Swaps in an antibody Fv against a Bradyrhizobium Rap1a domain protein

The target is the Rap1a immunity protein domain-containing protein from Bradyrhizobium sp. STM 3843.

Target sequence: MSARTFLDNYDKYGVPMQDFYEKMLGANENGMSWANAAIEVEGGVKLYCMPDSLALAPQQNVQILRQYVTDHPEHAKRPFGLVLLSALRETFPCPAGKRP

Starting heavy chain (HC) and light chain (LC), each numbered sequentially: VH: EVKLHQSGAELVNPGASVKISCKAPGYIVLIAMMEWVKQRPGHGLEWIGEIRAISGIINYNEKFKDKATFTADTSSNTAYMQLSSLTSDDSAVYYCAKRPLDYWGQGTTVTVSS VL: DIELTQSPSSMYASLGERVTITCKASQDVNNKFNWFQQKPGKSPKTLIYHTSYLNDGVPSRFSGSGSGQDYSLIISSLEFEDMGIYYCLQYNELPYTFGGGTKLELK

Predicted starting complex, target first:
Amino acid sequence: MSARTFLDNYDKYGVPMQDFYEKMLGANENGMSWANAAIEVEGGVKLYCMPDSLALAPQQNVQILRQYVTDHPEHAKRPFGLVLLSALRETFPCPAGKRP
Amino acid sequence: EVKLHQSGAELVNPGASVKISCKAPGYIVLIAMMEWVKQRPGHGLEWIGEIRAISGIINYNEKFKDKATFTADTSSNTAYMQLSSLTSDDSAVYYCAKRPLDYWGQGTTVTVSS
Amino acid sequence: DIELTQSPSSMYASLGERVTITCKASQDVNNKFNWFQQKPGKSPKTLIYHTSYLNDGVPSRFSGSGSGQDYSLIISSLEFEDMGIYYCLQYNELPYTFGGGTKLELK
Repeated sequence: MSARTFLDNYDKYGVPMQDFYEKMLGANENGMSWANAAIEVEGGVKLYCMPDSLALAPQQNVQILRQYVTDHPEHAKRPFGLVLLSALRETFPCPAGKRP
Repeated sequence: EVKLHQSGAELVNPGASVKISCKAPGYIVLIAMMEWVKQRPGHGLEWIGEIRAISGIINYNEKFKDKATFTADTSSNTAYMQLSSLTSDDSAVYYCAKRPLDYWGQGTTVTVSS
Repeated sequence: DIELTQSPSSMYASLGERVTITCKASQDVNNKFNWFQQKPGKSPKTLIYHTSYLNDGVPSRFSGSGSGQDYSLIISSLEFEDMGIYYCLQYNELPYTFGGGTKLELK
């Protein structure tokens, strides 16, 4: 499922389907957050750098995805999980000299 | 569809400060890169800078870094730009927009009297 | 700073005419390029973002194209409500910069 299809379906369907899509995106974000933490514990460079006290609500994950697709419409057909990772990296960049 | 609503017109004395608000629905002020733009009568448009509140990123146009200060109140979904030490050159219409400048606020006219 | 040279600065055109407005950037802006319209006393309304993507609610007679340094806005058949000033914008590099505008008037 592409990021475009994810967002189109999220906007098209009512609240029961929106809850499912939010949970799917939230599970992806949670898995990424644990992978990011494991990288840091092992001495690696984190993929993205969220503020320490921040926990994203499900609707905030959707907005992060939407903002990235609006900023980069040429990436909209990529898998939504890949696009979410890219969106998190752009939204929460790590300090200078640590990103490609 | 995104609606950005700005605070009303300001008539102020030289040397004063003003604070312009920009309200957006949902999580836009928190998550989007919020852009600020100046338009003077008969002049072009100038980008003032941007803020992404959730990450604390702020970028100022070097021309405006000593003039403008950006803040946000995410609990009220409102972004702010404060303009300080006002002169007649600061008389303009000021816009907020969200990146990639696809939606704009209605504008706030600031008039600095003599 | 990236300079945007917008052409023409003003023009007259007839209803139904095809109108082309161009903008040249001083360097490659990687398609991070917008077109917007401003009517007297109104805020800007973005027509095209990211070179060729039509914004919500914008009539299909508007289109955008370009790459690298050269970008165009096209109105396929001019309508009365299309009068106003048209601007280009690059958002590839800070500071973001605007073209000087094109005033479009009916004959």

All structures and effects on binding come from computation, not experiment.

1. In the starting design, the first reference, HC Ile31 rests against target Gln60, Gln63 and Ile64, and HC Arg52 against target Thr91. What does HC I31H + R52E do? It is expected to hurt binding badly. No reliable bound structure emerges, so the reason is a guess: polar histidine may suit this helical patch less well than isoleucine, and the new glutamate may repel target Glu90.

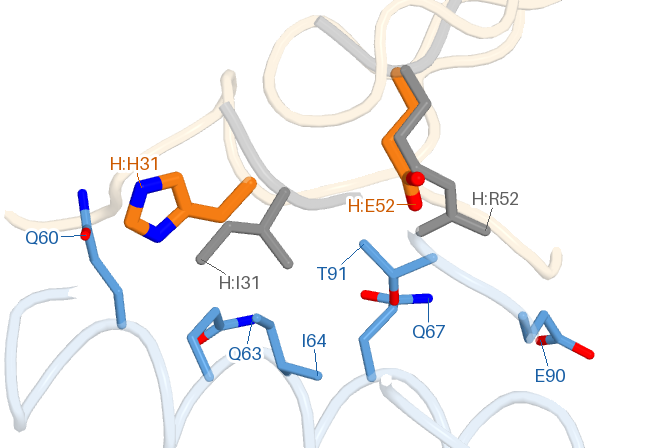
HC I31H + R52E overlaid on the reference pose, with old side chains gray, new ones orange, and target residues, including Gln60, Ile64 and Thr91, blue. Dashes in these pictures mark polar contacts in a single prediction; the text follows the consensus of the predictions, so the two can differ.

2. HC Pro100 sits against target Thr70, while HC Ile28 and Asp102 only graze target Gln63 and Thr70, respectively. How does HC I28K + P100Y + D102S fare? These swaps are expected to hurt. The variant cannot be placed with confidence; perhaps tyrosine is too bulky for the space proline fills.

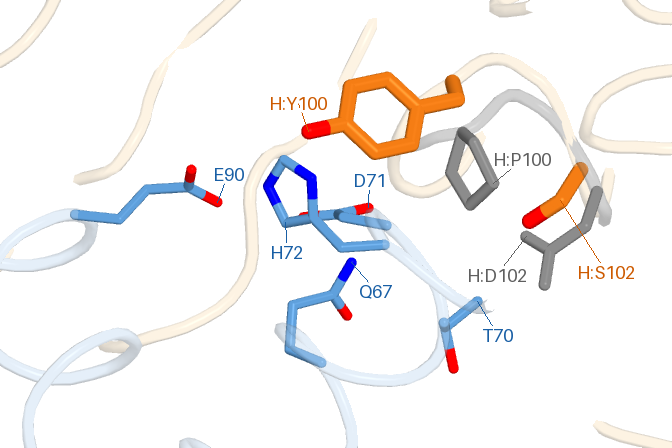
HC P100Y + D102S overlaid on the reference pose, near target Gln67, Thr70 and Asp71.

3. What follows from LC V29I + N30S + K32E, when Val29 and Asn30 have no lasting target contact and Lys32 just brushes target His72? The set is expected to hurt greatly. Its contacts are uncertain, but an added negative charge may be unwelcome near target Asp71 and Glu74.

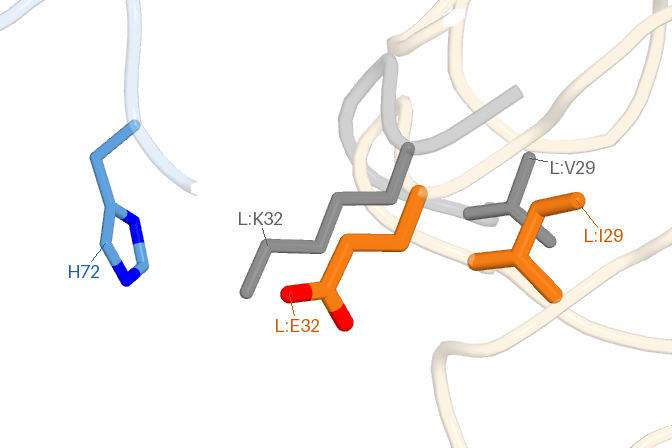
LC V29I + K32E, shown with target His72.

4. LC Tyr53 leans on target Pro73, while LC Lys32 and Tyr91 lightly touch target His72 and Asp71. What about LC K32Y + Y53G + Y91S? It is expected to hurt severely, and no dependable pose results. Removing two aromatic rings may cost both packing and loop support.

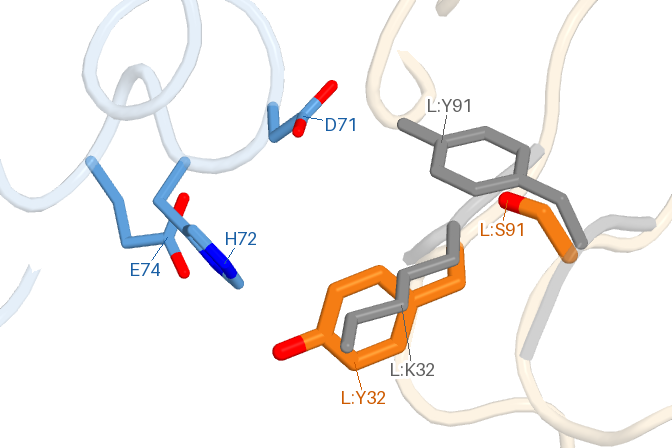
LC K32Y + Y91S overlaid on the reference pose, beside target Asp71, His72 and Glu74.

5. HC Tyr27 covers target Gln59, Gln60 and Gln63, and HC Ser55 hydrogen-bonds to the backbone of target Thr91 while touching Phe92. Does HC Y27R + S55A help or hurt? The pair is expected to hurt a great deal. The binding geometry is unresolved, but alanine lacks serine's bonding hydroxyl, and arginine may replace a flat ring poorly.

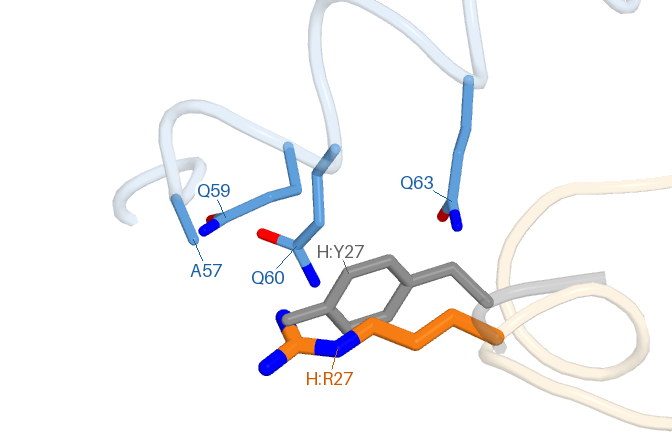
HC Y27R beside target Gln59, Gln60 and Gln63.

6. LC Lys32 skims target His72, and LC His50 lies against target Pro73 and Glu74, hydrogen-bonding to the latter. What comes of LC K32R + H50F? This variant is expected to help and becomes the reference. LC Arg32 hydrogen-bonds to target His72 and forms a salt bridge with Glu74, while LC Phe50 keeps the packing without the hydrogen bond. Arginine's broad charged tip plausibly takes over the polar role, though neither swap is tested alone.

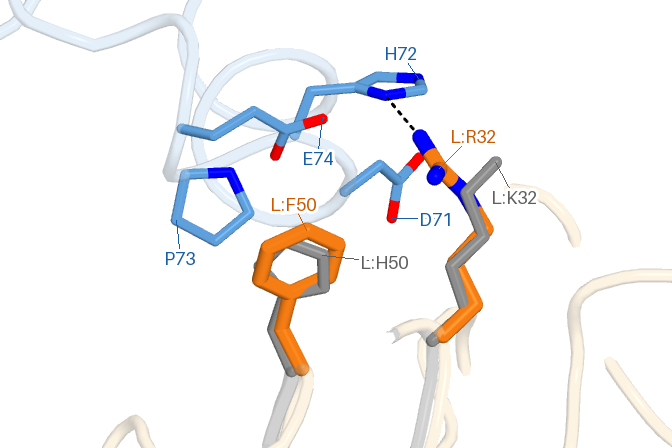
LC K32R + H50F with target His72, Pro73 and Glu74.

7. How does HC Y27M + LC Y49F compare, given that HC Tyr27 meets target Gln59, Gln60 and Gln63, and framework LC Tyr49 grazes target Thr70 and Pro73? It is expected to hurt. Methionine still meets all three glutamines, and phenylalanine loses only the faint touch on Pro73, so the contacts do little to explain the result.

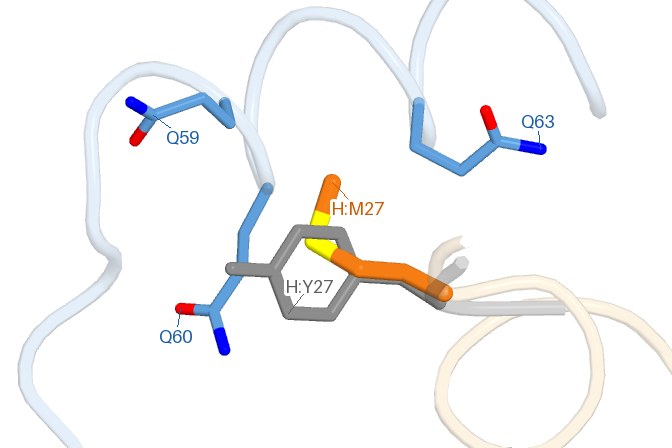
HC Y27M alongside target Gln59, Gln60 and Gln63.

8. HC Ile57 touches target Pro93, HC Arg99 meets target Asp71 and bonds through its backbone to Gln67, and LC Phe50 covers target Pro73 and Glu74. What is the effect of HC I57V + HC R99K + LC F50L? Although conservative, the swaps are expected to hurt sharply. No trustworthy pose is found; three smaller side chains may leave the surface underfilled.

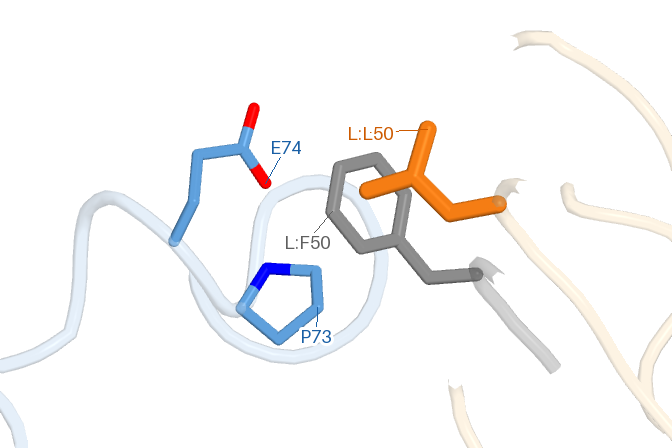
LC F50L next to target Pro73 and Glu74.

9. HC Met33 makes no stable target contact, while HC Arg99 engages target Gln67 and Asp71. What happens with HC M33Y + R99H? The pair is expected to help and is carried into the reference. HC Tyr33 packs against target Arg99, and HC His99 keeps the backbone bond to Gln67 while hydrogen-bonding to target Asp71 and Arg99. HC Glu50 gains a salt bridge to target Arg99, HC Arg52 bonds to target Thr91, and HC Ile57 shifts from target Pro93 to Gly97. Removing a positive charge and adding a ring may together make a berth for the target's arginine.

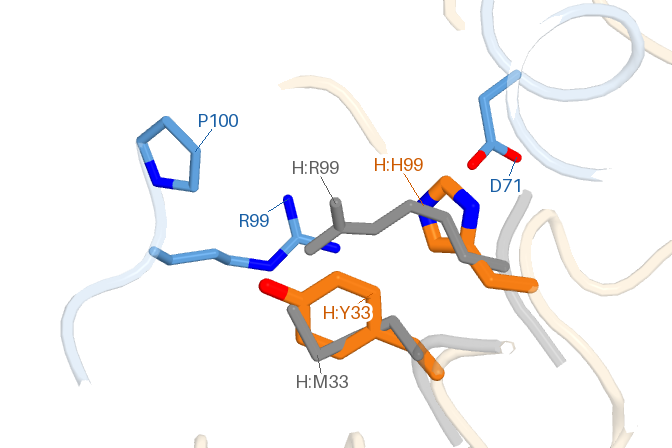
HC M33Y + R99H with target Asp71, Arg99 and Pro100.

10. What does HC L30F + HC A32P + LC Y96F do, where Leu30 contacts target Gln60, Ala32 contacts target Gln67, and Tyr96 hydrogen-bonds to target Arg99? It is expected to help, making this the new reference. HC Pro32 stays against Gln67, while both phenylalanines only brush their partners. HC Lys98 gains a hydrogen bond to target Gln67, and HC Ser55 and Ile57 settle against target Phe92 and Pro93. However, HC Tyr27 leaves target Gln59 and Gln60, and HC His99 loses its bond to target Asp71. Proline may stiffen its loop usefully, but these mixed changes single out no cause.

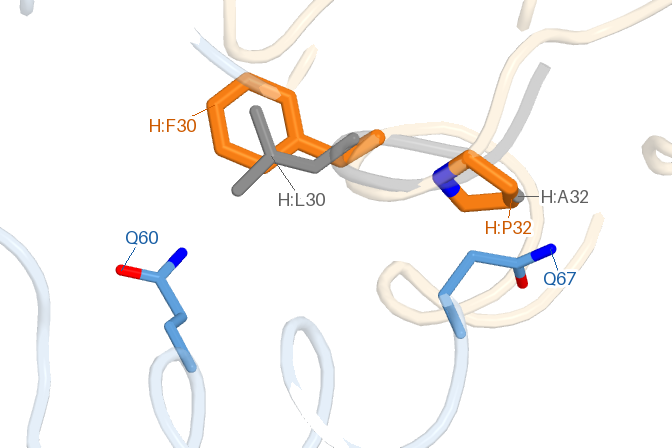
HC L30F + A32P near target Gln60 and Gln67.

11. HC Pro32 abuts target Gln67, HC Asn59 grazes target Arg99, and LC Tyr53 rests on target Pro73. How does HC P32H + HC N59E + LC Y53V turn out? It is expected to hurt considerably. HC His32 adds a hydrogen bond to Gln67 and HC Glu59 packs against Arg99, but LC Val53 hardly reaches Pro73. HC Glu50, Ser55 and Ile57 also lose packing near the target's C-terminus, which may outweigh gains elsewhere.

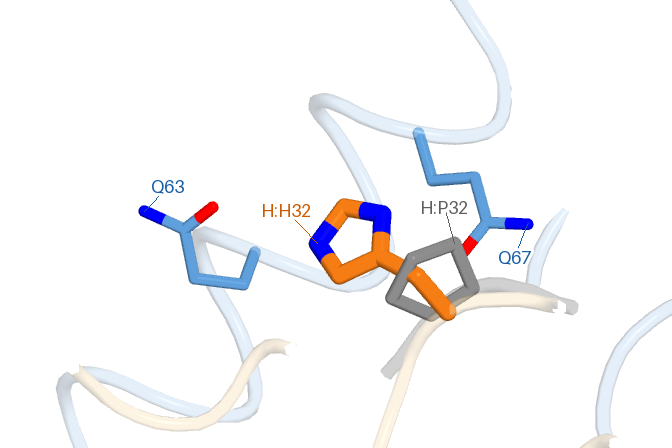
HC P32H beside target Gln63 and Gln67.

12. HC Arg52 and Ser55 both hydrogen-bond to target Thr91, and LC Leu94 flanks target Arg99. What of HC R52E + HC S55N + LC L94F? Together they are expected to hurt heavily. With no convincing pose to inspect, disrupted bonding to Thr91 and crowding around Arg99 are only possibilities.

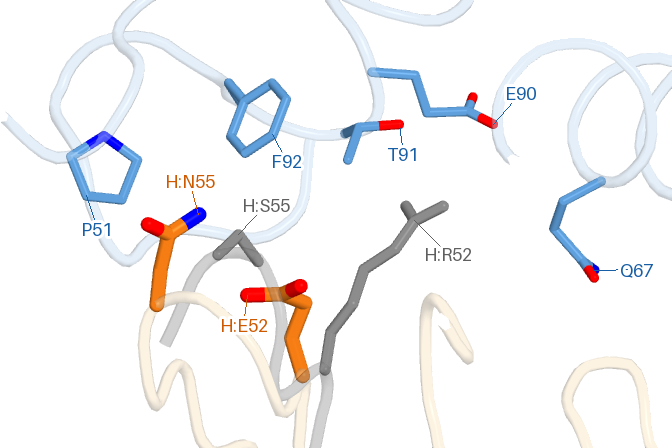
HC R52E + S55N overlaid on the reference pose, near target Glu90, Thr91 and Phe92.

13. With HC Tyr27 against target Gln63 and LC Tyr53 against target Pro73, what does HC Y27R + LC Y53E bring? This pair is expected to hurt badly, and its placement is uncertain. Flexible charged chains probably replace the rings poorly, and the glutamate may repel target Glu74.

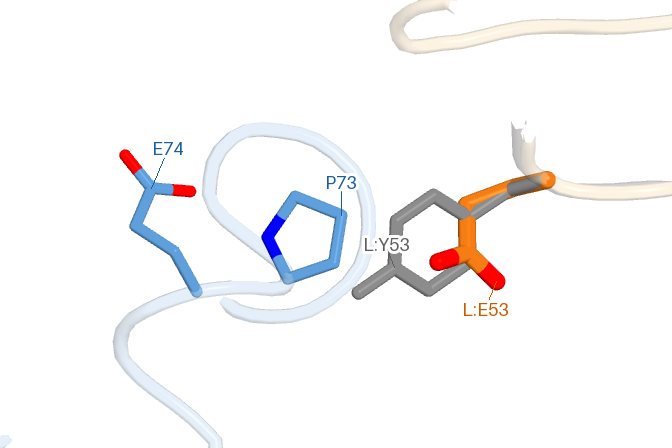
LC Y53E overlaid on the reference pose, by target Pro73 and Glu74.

14. HC Glu50 forms a salt bridge with target Arg99, and LC Phe50 spans target Pro73 and Glu74. Where does HC E50W + LC F50I lead? The swaps are expected to hurt greatly. No clear bound arrangement appears, but tryptophan cannot keep the charge pair, and branched isoleucine may fit less well than a ring.

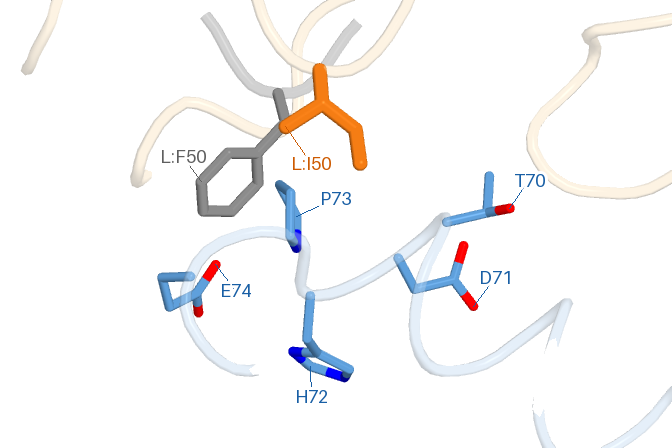
LC F50I with target Thr70 through Glu74.

15. HC Arg52 bonds to target Thr91, and HC Ser55 bonds to that residue's backbone while touching Phe92. Does HC R52K + S55T change much? Yes, it is expected to hurt by a wide margin. HC Lys52 bonds to the backbones of target Glu90 and Thr91, while HC Thr55 keeps the Phe92 contact but loses the hydrogen bond. Exact geometry seems to matter more here than similar chemistry.

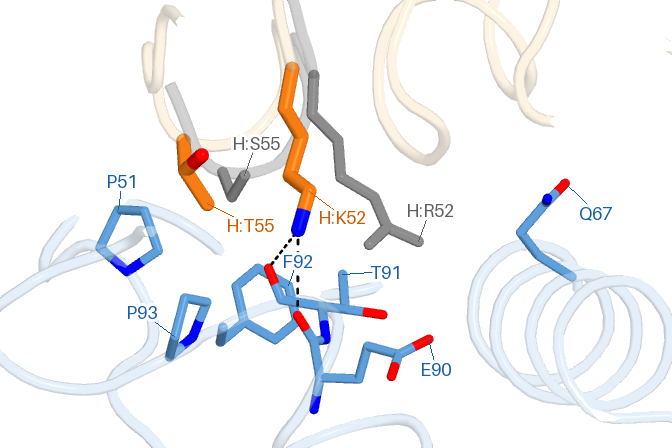
HC R52K + S55T beside target Glu90, Thr91 and Phe92.

16. HC Pro32 lies against target Gln67, and HC Tyr33 against target Arg99. How does HC P32A + Y33F do? It is expected to hurt severely. Alanine only skims Gln67, and phenylalanine holds no steady contact. Proline's rigidity, tyrosine's hydroxyl or both may keep this loop engaged.

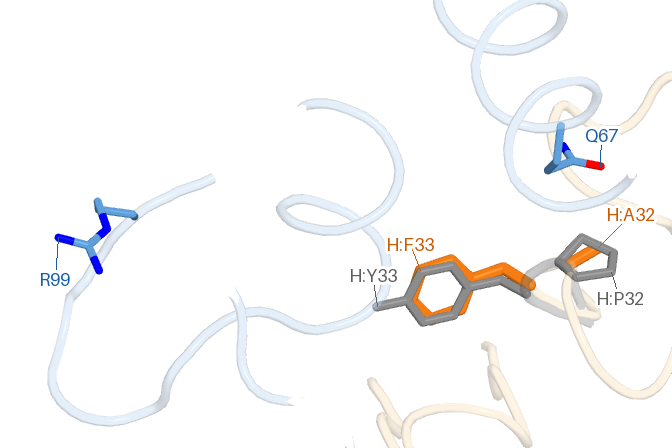
HC P32A + Y33F with target Gln67 and Arg99.

The best design is variant 10, predicted to bind far better than the start. It carries HC L30F + A32P + M33Y + R99H and LC K32R + H50F + Y96F.

Final sequence: VH: EVKLHQSGAELVNPGASVKISCKAPGYIVFIPYMEWVKQRPGHGLEWIGEIRAISGIINYNEKFKDKATFTADTSSNTAYMQLSSLTSDDSAVYYCAKHPLDYWGQGTTVTVSS VL: DIELTQSPSSMYASLGERVTITCKASQDVNNRFNWFQQKPGKSPKTLIYFTSYLNDGVPSRFSGSGSGQDYSLIISSLEFEDMGIYYCLQYNELPFTFGGGTKLELK

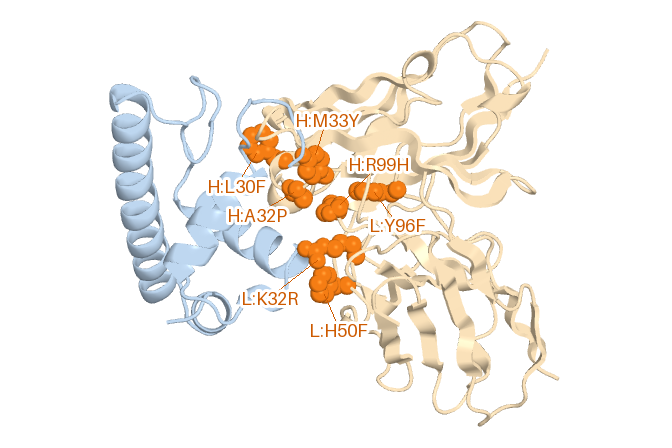
The final complex, with the target pale blue, the binder pale orange, and side chains that differ from the start as orange spheres.

Because every variant combines swaps, preferences at single positions are inferences. Along the target's Gln60 to Thr70 helix, the predictions favor close packing from HC Tyr27, Ile31, Pro32 and Pro100, with hydrogen bonds to target Gln67 from HC Lys98 and the backbone of HC His99. At target His72 to Glu74, they favor arginine at LC 32 and aromatic rings at LC 50 and 53.

Around target Thr91 to Pro93, they favor hydrogen bonds from HC Arg52 and Ser55, flanked by hydrophobic HC Ile54 and Ile57. Target Arg99 is best received by acidic HC Glu50, with HC Tyr33 and LC Leu94 alongside.

The predictions disfavor variants that put glutamate at HC 52, LC 32 or LC 53, remove the rings at HC 27, LC 50 or LC 53, or give up HC Pro32 or Glu50. Even close substitutes for HC Tyr33, Arg52 and Ser55 appear only in variants expected to hurt.